The target is a Porphyromonas protein containing a type I restriction enzyme R protein N-terminal domain: MLNLPAYGAIIEEENGKKLIYDDIRRKRVALTPEEWVRQHFVHYLREHLGYPLASFALETRVAAAHTAQRTDTIIYGVGGKPWMVVEYKAAHLELTREMWQQICRYNLTYKAAHLVLTNGRQHMVCQIDYHTGQYEFLSSVPSFAALRAYHQSNNNE

The starting design is a 78-residue minibinder: MEELLKRLMDLSFSLEMKYDTHKIFFEDRKEKGESFGGGGSPEKQEEILKLMQKELEILEKIIKELEKEIKKEKKKKQ

The two are predicted to dock like this:
């Protein structure tokens, strides 16, 4: 059972394989346990936390990853700068230290100020202040308004 | 006892994540020769990492002891 809002996901079957509709990419994609978590999390961001469609990067997993079947999400803000990186795991897996290390290393390229690792039941959320080198784990995923405010305060010098 | 164990394991996991975050980004910035800004010197960051390591070691020992006590309690109830 996910710790995310339920929604009317469109699930279809083609040639014995289940597909789920992806509103961001406007197509049906293979329904895997990780994809199930990703679609619910993306719905949560868009419908409950105010993340605009334009903030989602549709091609980053191809450009940023050289491994098969990447399912991560990059949220871009003002100026096309990466603001948040989200990594997804299947709901039956427990989140591990190794998984967190991987997203931290992945973010060395993007230097996003927010990192999320989620299996749909637990959400590890970290806010990074690159000016001070301080890191804070948050109790919840920030709204897009909170992300924008965070980046505005850091750019108003 | 089992509730205490869960709370200690959650704390240990949280501290591990903070340690890994500090270590990975500190080492990357150090390797690249980048400034740490107002957040402290490299020496201070290394001190913070050492303190976190000690805290993790203490928590791991406590968790292992509590796990042993819980197993003893379950054996007595069987």
């Amino acid at each position: 059972m996910l710790n995310l809002p339920a929604y009317g996901a469109i699930i279809e079957e083609e040639n014995g394989k289940k597909l789920i509709y992806d509103d961001i990419r406007r197509k049906r994609v293979a329904l895997t346990p990780e994809e199930w978590v990703r679609q619910h999390f993306v719905h949560y961001l868009r419908e409950h936390l105010g993340y605009p469609l334009a903030s989602f990067a549709l091609e980053t997993r191809v450009a940023a990853a050289h491994t098969a079947q990447r399912t991560d999400t990059i949220i871009y803000g003002v100026g096309g700068k990466p603001w948040m990186v989200v990594e997804y795991k299947a709901a039956h897996l427990e989140l591990t230290r190794e998984m967190w290390q991987q997203i931290c290393r992945y973010n060395l390229t993007y230097k996003a100020a927010h990192l999320v690792l989620t299996n749909g039941r637990q959400h590890m959320v970290c806010q990074i202040d690159y000016h001070t080198g301080q890191y804070e784990f948050l109790s919840s995923v920030p709204s897009f308004a909170a992300l924008r405010a965070y980046h505005q305060s850091n750019n108003n010098e | 006892m089992e509730e205490l164990l869960k709370r200690l394991m959650d704390l240990s996991f949280s501290l591990e994540m903070k340690y890994d975050t500090h270590k990975i980004f500190f080492e990357d910035r150090k390797e690249k020769g980048e400034s740490f800004g107002g957040g402290g010197s490299p020496e201070k960051q290394e001190e913070i990492l050492k303190l976190m390591q000690k805290e993790l070691e203490i928590l791991e020992k406590i968790i292992k002891e509590l796990e042993k006590e819980i197993k003893k309690e379950k054996k007595k109830k069987q």

The binder lays its first helix across a site made of a target helix, running past Arg97, Trp100 and Leu108, and strands carrying Met124, Ile128, Tyr135 and Phe137. A glycine-rich binder loop follows and meets the target's loop at His131 and Thr132. Every residue numbered above 90 here belongs to the target, and the rest belong to the binder. All structures and effects on binding are computational calls on a modelled interface, not measurements.

In trial 1, what p.Met17Asp and p.Glu34Tyr do, basically, is sharply reduce predicted binding. Met17 had rested against the target's Arg97, Trp100, Met124 and Phe137, while Glu34 formed a salt bridge with Lys111. The mutant cannot be placed reliably on the target. Burying a carboxylate in a largely nonpolar patch is a plausible cause, though the loop mutation may contribute.

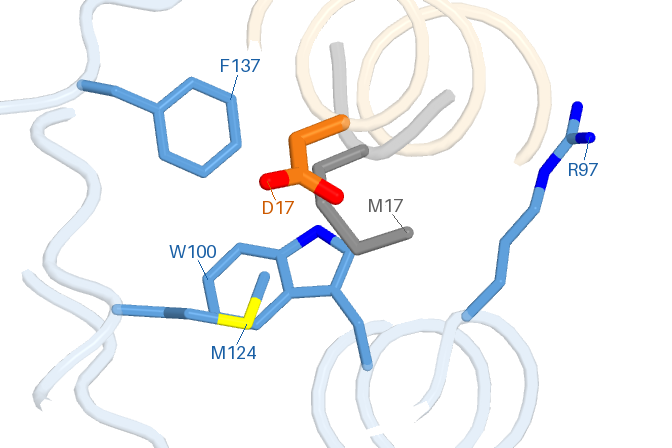
The p.Met17Asp site with Arg97, Trp100, Met124 and Phe137, showing the old side chain in gray, the new one in orange and target residues in blue. Here and below, any dashes link polar atoms that lie close in one sampled model; only those that persist from model to model count as bonds in the text.

In trial 2, the binder bearing p.Glu16Gln is predicted to engage the target about as tightly as the running best, still the starting design. Glutamine lies against the target's Arg97 as glutamate did, although Met17 slips off that arginine. The negative charge seems dispensable in this setting, and the mutation is not kept.

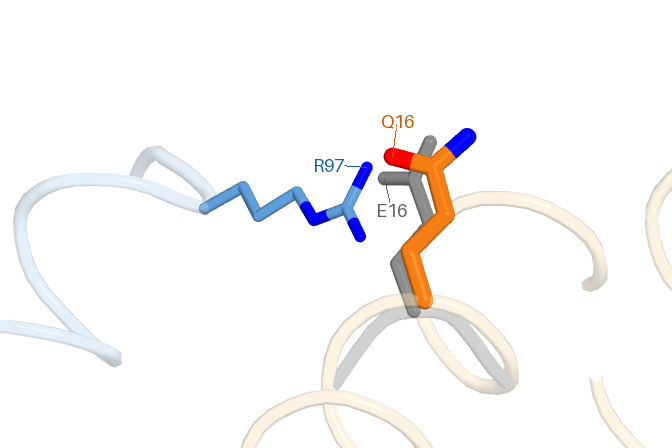
A close-up of p.Glu16Gln beside the target's Arg97.

Trial 3 tests p.Gly37Thr. Predicted outcome: essentially no change in affinity. Gly37, in the binder's loop, only grazed the target's His131, and threonine merely brushes His131 and Thr132. Elsewhere, Arg29 loses its hydrogen bond to the backbone of Tyr130. The running best stands.

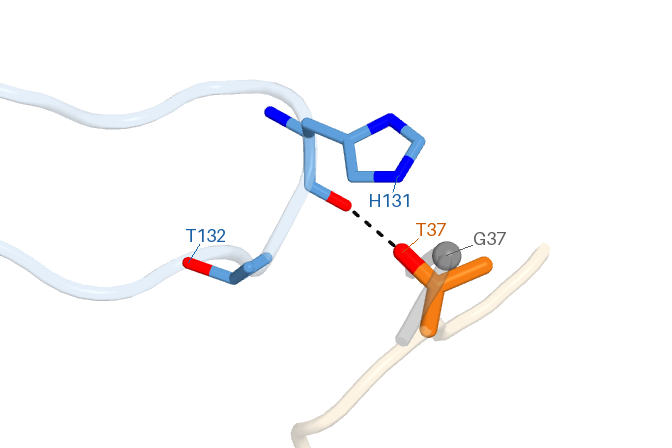
The p.Gly37Thr mutation with the target's His131 and Thr132.

Introduced into the running best in trial 4, p.Lys18Leu produces no net change in computed binding. Lysine lay against the target's Phe137, and leucine covers Tyr135 as well, while Met17 loses touch with Arg97. A nonpolar side chain suits these rings but brings no evident advantage, so Lys18 stays.

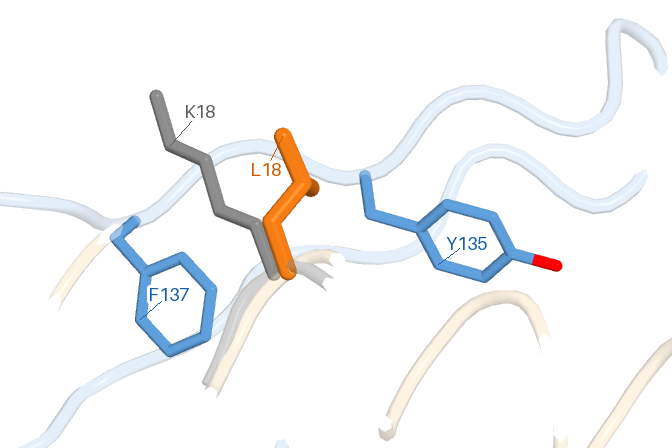
The p.Lys18Leu mutation with the target's Tyr135 and Phe137.

Against the running best, the trial 5 combination of p.Met17Tyr, p.Asp20Gln and p.Gly39Asn is predicted to make a far poorer binder. No dependable bound structure emerges. The mutations disturb Met17's packing around the target's Trp100, Asp20's salt bridge to Arg97 and hydrogen bond to Gln101, and the site of Gly39's backbone bond to Thr132. Tyrosine may be too bulky, but no single mutation can be blamed.

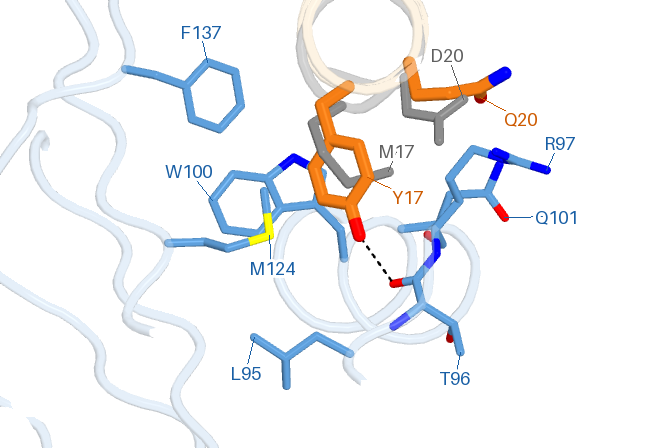
The p.Met17Tyr and p.Asp20Gln mutations near the target's Arg97, Trp100, Gln101, Met124 and Phe137.

In trial 6, p.Phe13Val and p.Phe25Tyr basically leave predicted binding as it was. The short valine gives up Phe13's contacts with the target's Leu95, Thr96 and Met124. Tyr25 retains the phenylalanine's packing, adds Tyr130, and hydrogen-bonds to Asn107 and the Cys104 backbone. A loss and a gain may be cancelling, and neither mutation is kept.

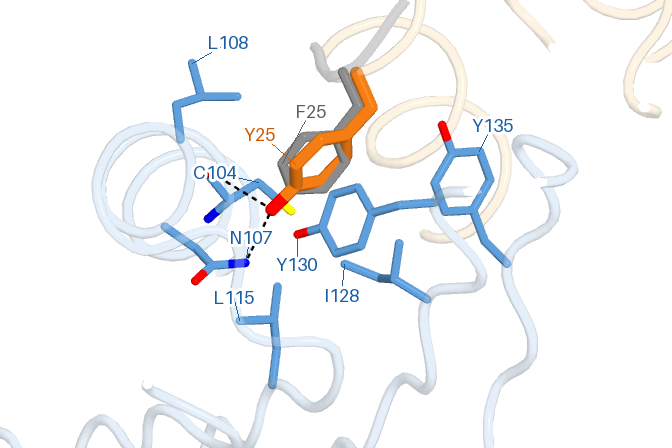
The p.Phe25Tyr mutation among target residues including Cys104, Asn107, Leu108, Tyr130 and Tyr135.

The binder bearing p.Tyr19Leu, in trial 7, is expected to engage the target less tightly than the running best. Both side chains only skim the target's Arg97 from the first helix, so the contacts do not explain the loss. Tyr19 stays.

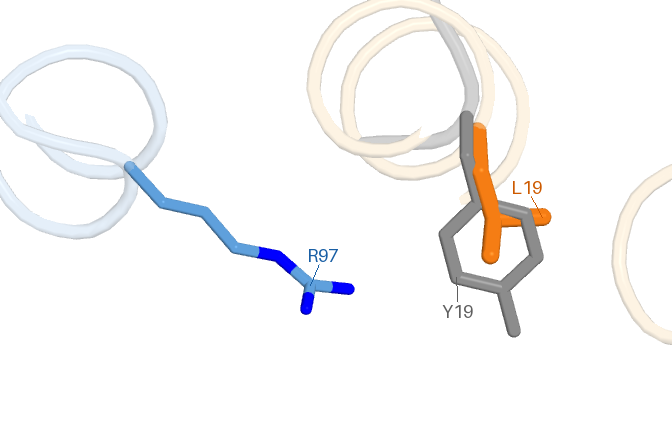
A close-up of p.Tyr19Leu with the target's Arg97.

Trial 8 pairs p.Asp20Met with p.Gly37Pro. Predicted outcome: loss of affinity. Methionine still touches the target's Gln101 but loses aspartate's hydrogen bond to it and the salt bridge to Arg97. Pro37 settles against Thr132 and Gly133, and Phe25 leaves Ile128. The missing polar bonds are a likely cost, although proline also restricts the loop. Both mutations are dropped.

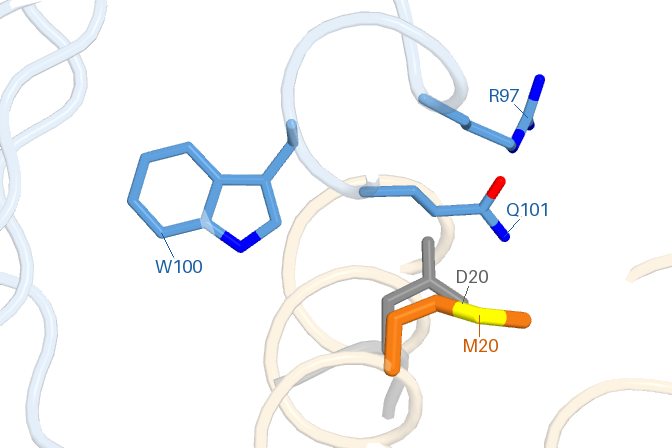
The p.Asp20Met mutation with the target's Arg97, Trp100 and Gln101.

Introduced together in trial 9, p.Lys18Arg, p.His22Arg and p.Phe25Leu produce a predicted gain in binding. Arg18 lies across the target's Tyr135 and Phe137 and gains a backbone hydrogen bond with Tyr135, while Arg22 takes over histidine's contact with that ring. Leu25 keeps Ile128 but trades Cys104, Leu108 and Tyr135 for Tyr130 and Gly133. Arg29 gains a bond to the His131 backbone, and the salt bridge from Glu34 to Lys111 disappears.

Arginine's long chain and flat, charged tip suit aromatic surfaces, which may help, but the credit belongs to the set. This design becomes the running best.

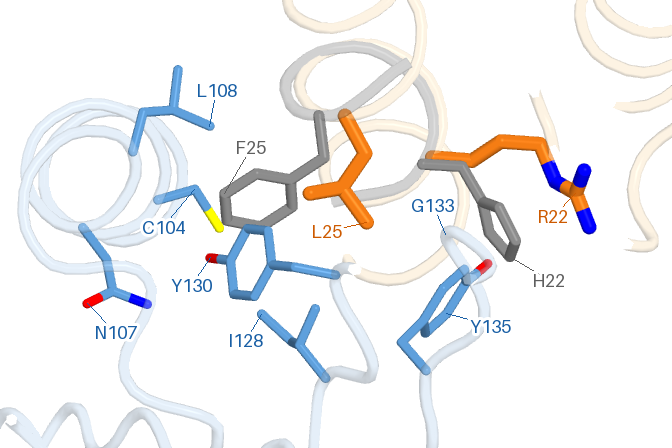
The p.Phe25Leu and p.His22Arg mutations with target residues including Leu108, Ile128, Tyr130, Gly133 and Tyr135.

Against this new running best, p.Arg18His and p.Arg22Ile in trial 10 are predicted to make a poorer binder. His18 still meets the target's Tyr135 and Phe137 and hydrogen-bonds to Tyr135, and Ile22 still touches that tyrosine. Such similar contacts explain little, though the rings may prefer arginine's reach and charge. The arginines stay.

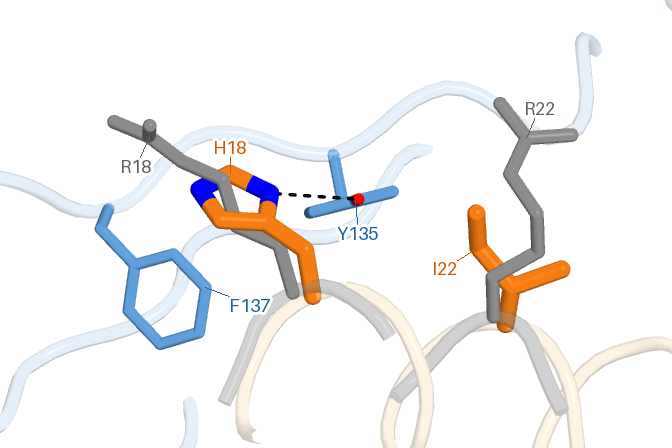
The p.Arg18His and p.Arg22Ile mutations with the target's Tyr135 and Phe137.

What p.Asp28Arg and p.Arg29Gln do in trial 11 is reduce predicted binding. Position 28 stays against the target's Leu108, but Gln29 finds no lasting partner where arginine had bonded to the backbone of Tyr130 and His131. Leu25 also loses Tyr130. Glutamine may be too short to reach the target's loop, though the charge reversal at 28 could matter too. Neither is retained.

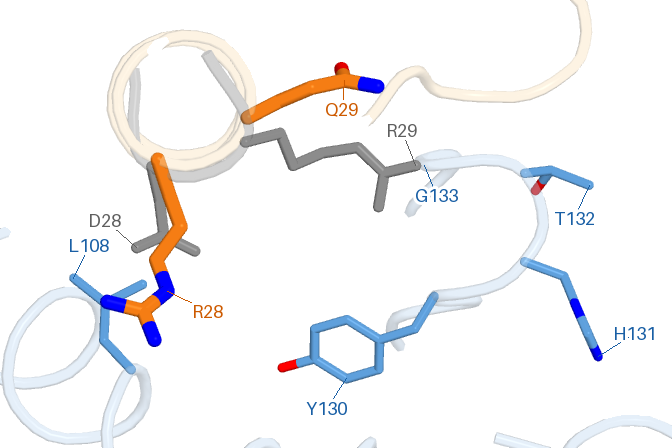
The p.Arg29Gln and p.Asp28Arg mutations with the target's Leu108 and its loop from Tyr130 to Gly133.

In trial 12, the binder bearing p.Phe13Leu and p.Gly37Thr is predicted to engage the target more tightly than the running best. Leu13 keeps contact with the target's Thr96 and exchanges Met124 for Arg97, which Met17 releases. Thr37 makes a backbone-to-backbone hydrogen bond with His131, and neighbouring Phe36 comes to rest on Thr132 and Gly133.

The binder's loop appears better seated. Yet p.Gly37Thr alone was neutral in the starting design, so the gain could come from leucine, from the pairing or from the changed surroundings. Both mutations are carried forward.

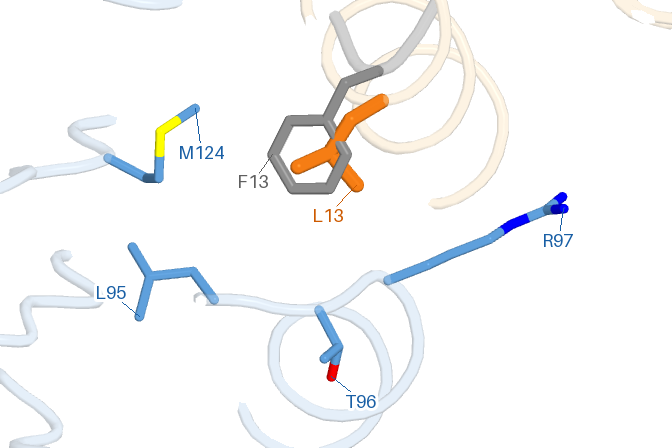
The p.Phe13Leu mutation with the target's Leu95, Thr96, Arg97 and Met124.

Trial 13 tests p.Thr21Trp. Predicted outcome: a large loss of affinity. Threonine touched the target's Tyr135 and hydrogen-bonded to Trp100. Tryptophan forfeits that bond and spreads over Cys104, Leu108, Ile128, Tyr130 and Tyr135. Meanwhile Leu13 loses Arg97, Arg22 loses Tyr135 and Leu25 loses Ile128. The big ring probably displaces its neighbours, so broader contact at one position need not improve the whole. Thr21 stays.

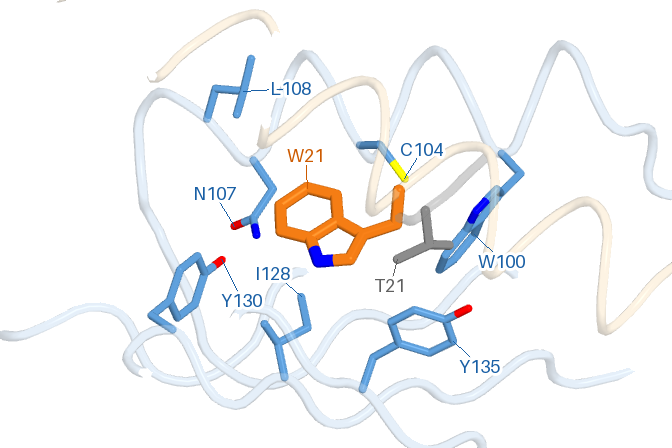
The p.Thr21Trp mutation among target residues including Trp100, Cys104, Leu108, Ile128 and Tyr135.

Introduced into the running best in trial 14, p.Asp28His and p.Arg29Tyr produce a loss in computed binding. His28 keeps the contact with the target's Leu108, but Tyr29 only glances off Lys111 and Tyr130, without arginine's bond to the Tyr130 backbone. Leu25 parts from Ile128. The pair is dropped, hinting again that position 29 benefits from a long, flexible hydrogen-bond donor.

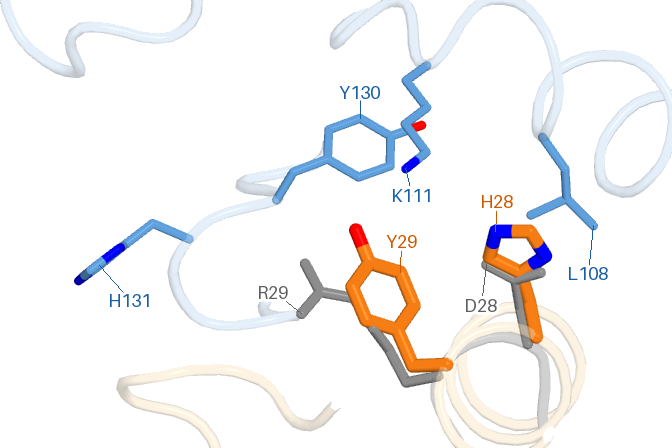
The p.Arg29Tyr and p.Asp28His mutations with the target's Leu108, Lys111, Tyr130 and His131.

Against the running best, trial 15's p.Leu13Tyr, p.Leu25Lys and p.Arg29Phe are predicted to make a much poorer binder, with no trustworthy placement on the target. Leu13 had lain against Thr96 and Arg97, and Leu25 against Ile128, Tyr130 and Gly133. Lysine would bring charge to that nonpolar contact, and phenylalanine cannot replace Arg29's hydrogen bond. Any of the mutations may contribute, and none is kept.

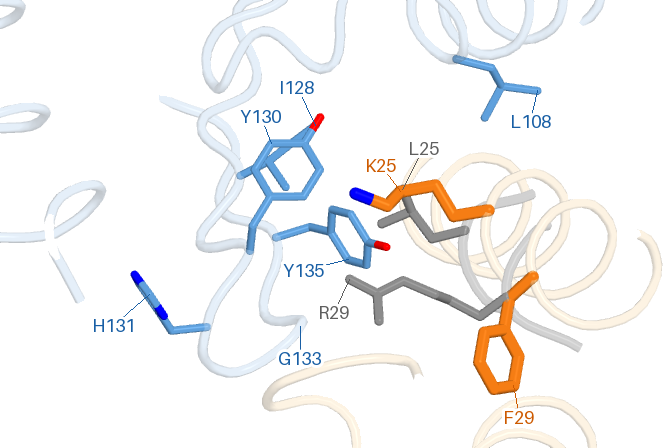
The p.Leu25Lys and p.Arg29Phe mutations with target residues including Leu108, Ile128, Tyr130 and His131.

In trial 16, p.Glu16Met and p.Phe36Gln reduce predicted binding. In the running best, Glu16 now forms a salt bridge with the target's Arg97, whereas methionine can only lean against it. Gln36 fails to hold Thr132 and Gly133 as the phenyl ring did, and Leu13 loses Arg97. Since removing Glu16's charge was tolerated earlier, the ring may matter more, but that test preceded the salt bridge. Both mutations are set aside.

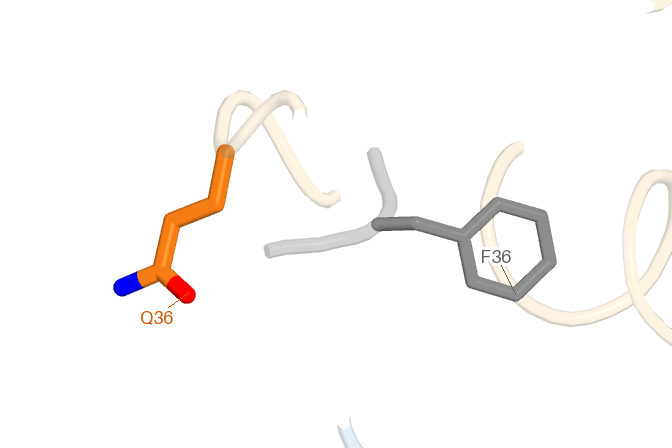
The p.Phe36Gln mutation, with the old binder laid onto the new pose and no target residue near enough to draw.

In trial 17, the binder bearing p.Met17Ala is predicted to engage the target more tightly than the running best. Alanine keeps contact with the target's Trp100 and Phe137 and relinquishes Met124, while Leu13 gains both Met124 and Leu95. A small nonpolar side chain may let the helix settle more comfortably, which would also fit the poor showing of designs with charged aspartate or bulky tyrosine here. This becomes the running best.

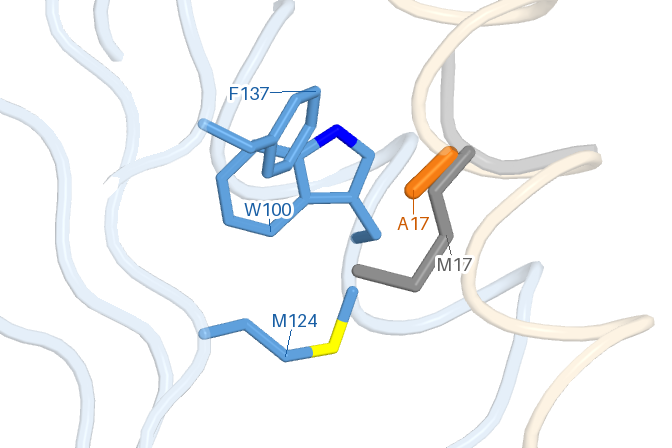
The p.Met17Ala mutation with the target's Trp100, Met124 and Phe137.

Trial 18 combines p.Arg22Val and p.Arg29Met. Predicted outcome: a large loss of affinity. Valine still touches the target's Tyr135, but Met29 loses the bond to Tyr130 and makes no stable contact, while Leu25 leaves Ile128. New contacts from Ala17 to Trp100 and from Phe36 and Thr37 to His131 apparently do not compensate. Either arginine could be the important one, and both are retained.

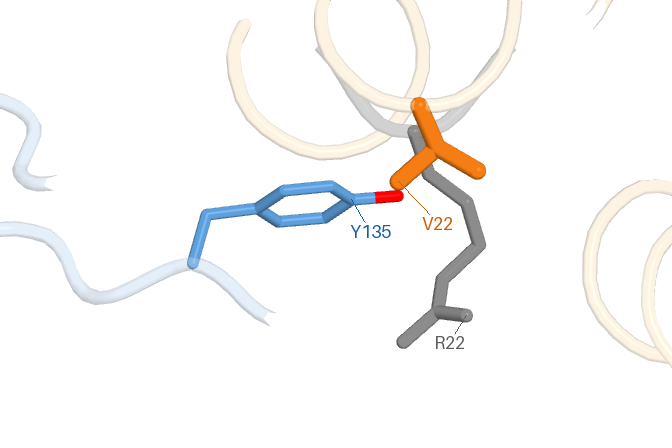
A close-up of p.Arg22Val with the target's Tyr135.

The overall best is the design from trial 17, carrying p.Phe13Leu, p.Met17Ala, p.Lys18Arg, p.His22Arg, p.Phe25Leu and p.Gly37Thr. Its interface is modelled with confidence, and it is predicted to bind far better than the start: MEELLKRLMDLSLSLEARYDTRKILFEDRKEKGESFTGGGSPEKQEEILKLMQKELEILEKIIKELEKEIKKEKKKKQ

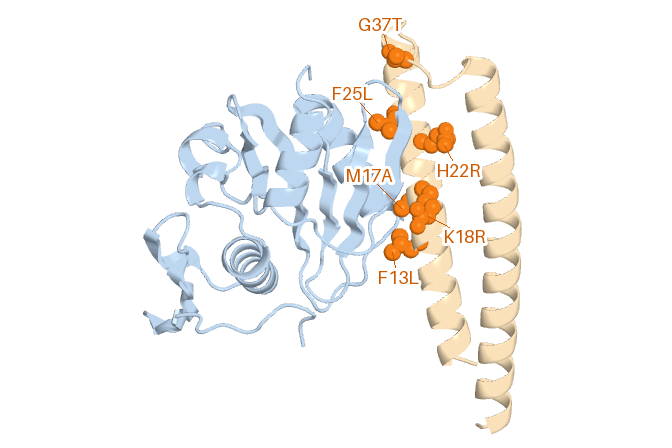
The final complex, with the target in pale blue, the binder in pale orange and side chains that differ from the start as orange spheres.

For this target, the predictions favor a helix with modestly sized side chains on its binding face. Binder Leu13 covers the target's Leu95, Thr96 and Met124, Ala17 fits against Trp100 and Phe137, and a small, polar Thr21 hydrogen-bonds to Trp100. Leu25 meets Ile128 and Tyr130. Ile24, never varied, lies along the target helix from Gln101 to Leu108.

Around this core, the favored design has acidic residues at 16 and especially 20 facing the target's Arg97, and arginines at 18 and 22 over Tyr135. Arg29 reaches the Tyr130 backbone, and every design replacing it fares worse, though always with other mutations present. In the binder's loop, Phe36 rests on Thr132 and Gly133 while Thr37 pairs its backbone with His131.

The predictions argue most clearly against a large ring at 21, and also against leucine in place of Tyr19. More tentatively, since the mutations came in groups, they discourage charge or bulk at 17, charge at 25, and stripping away the polar bonds at 20 and 29.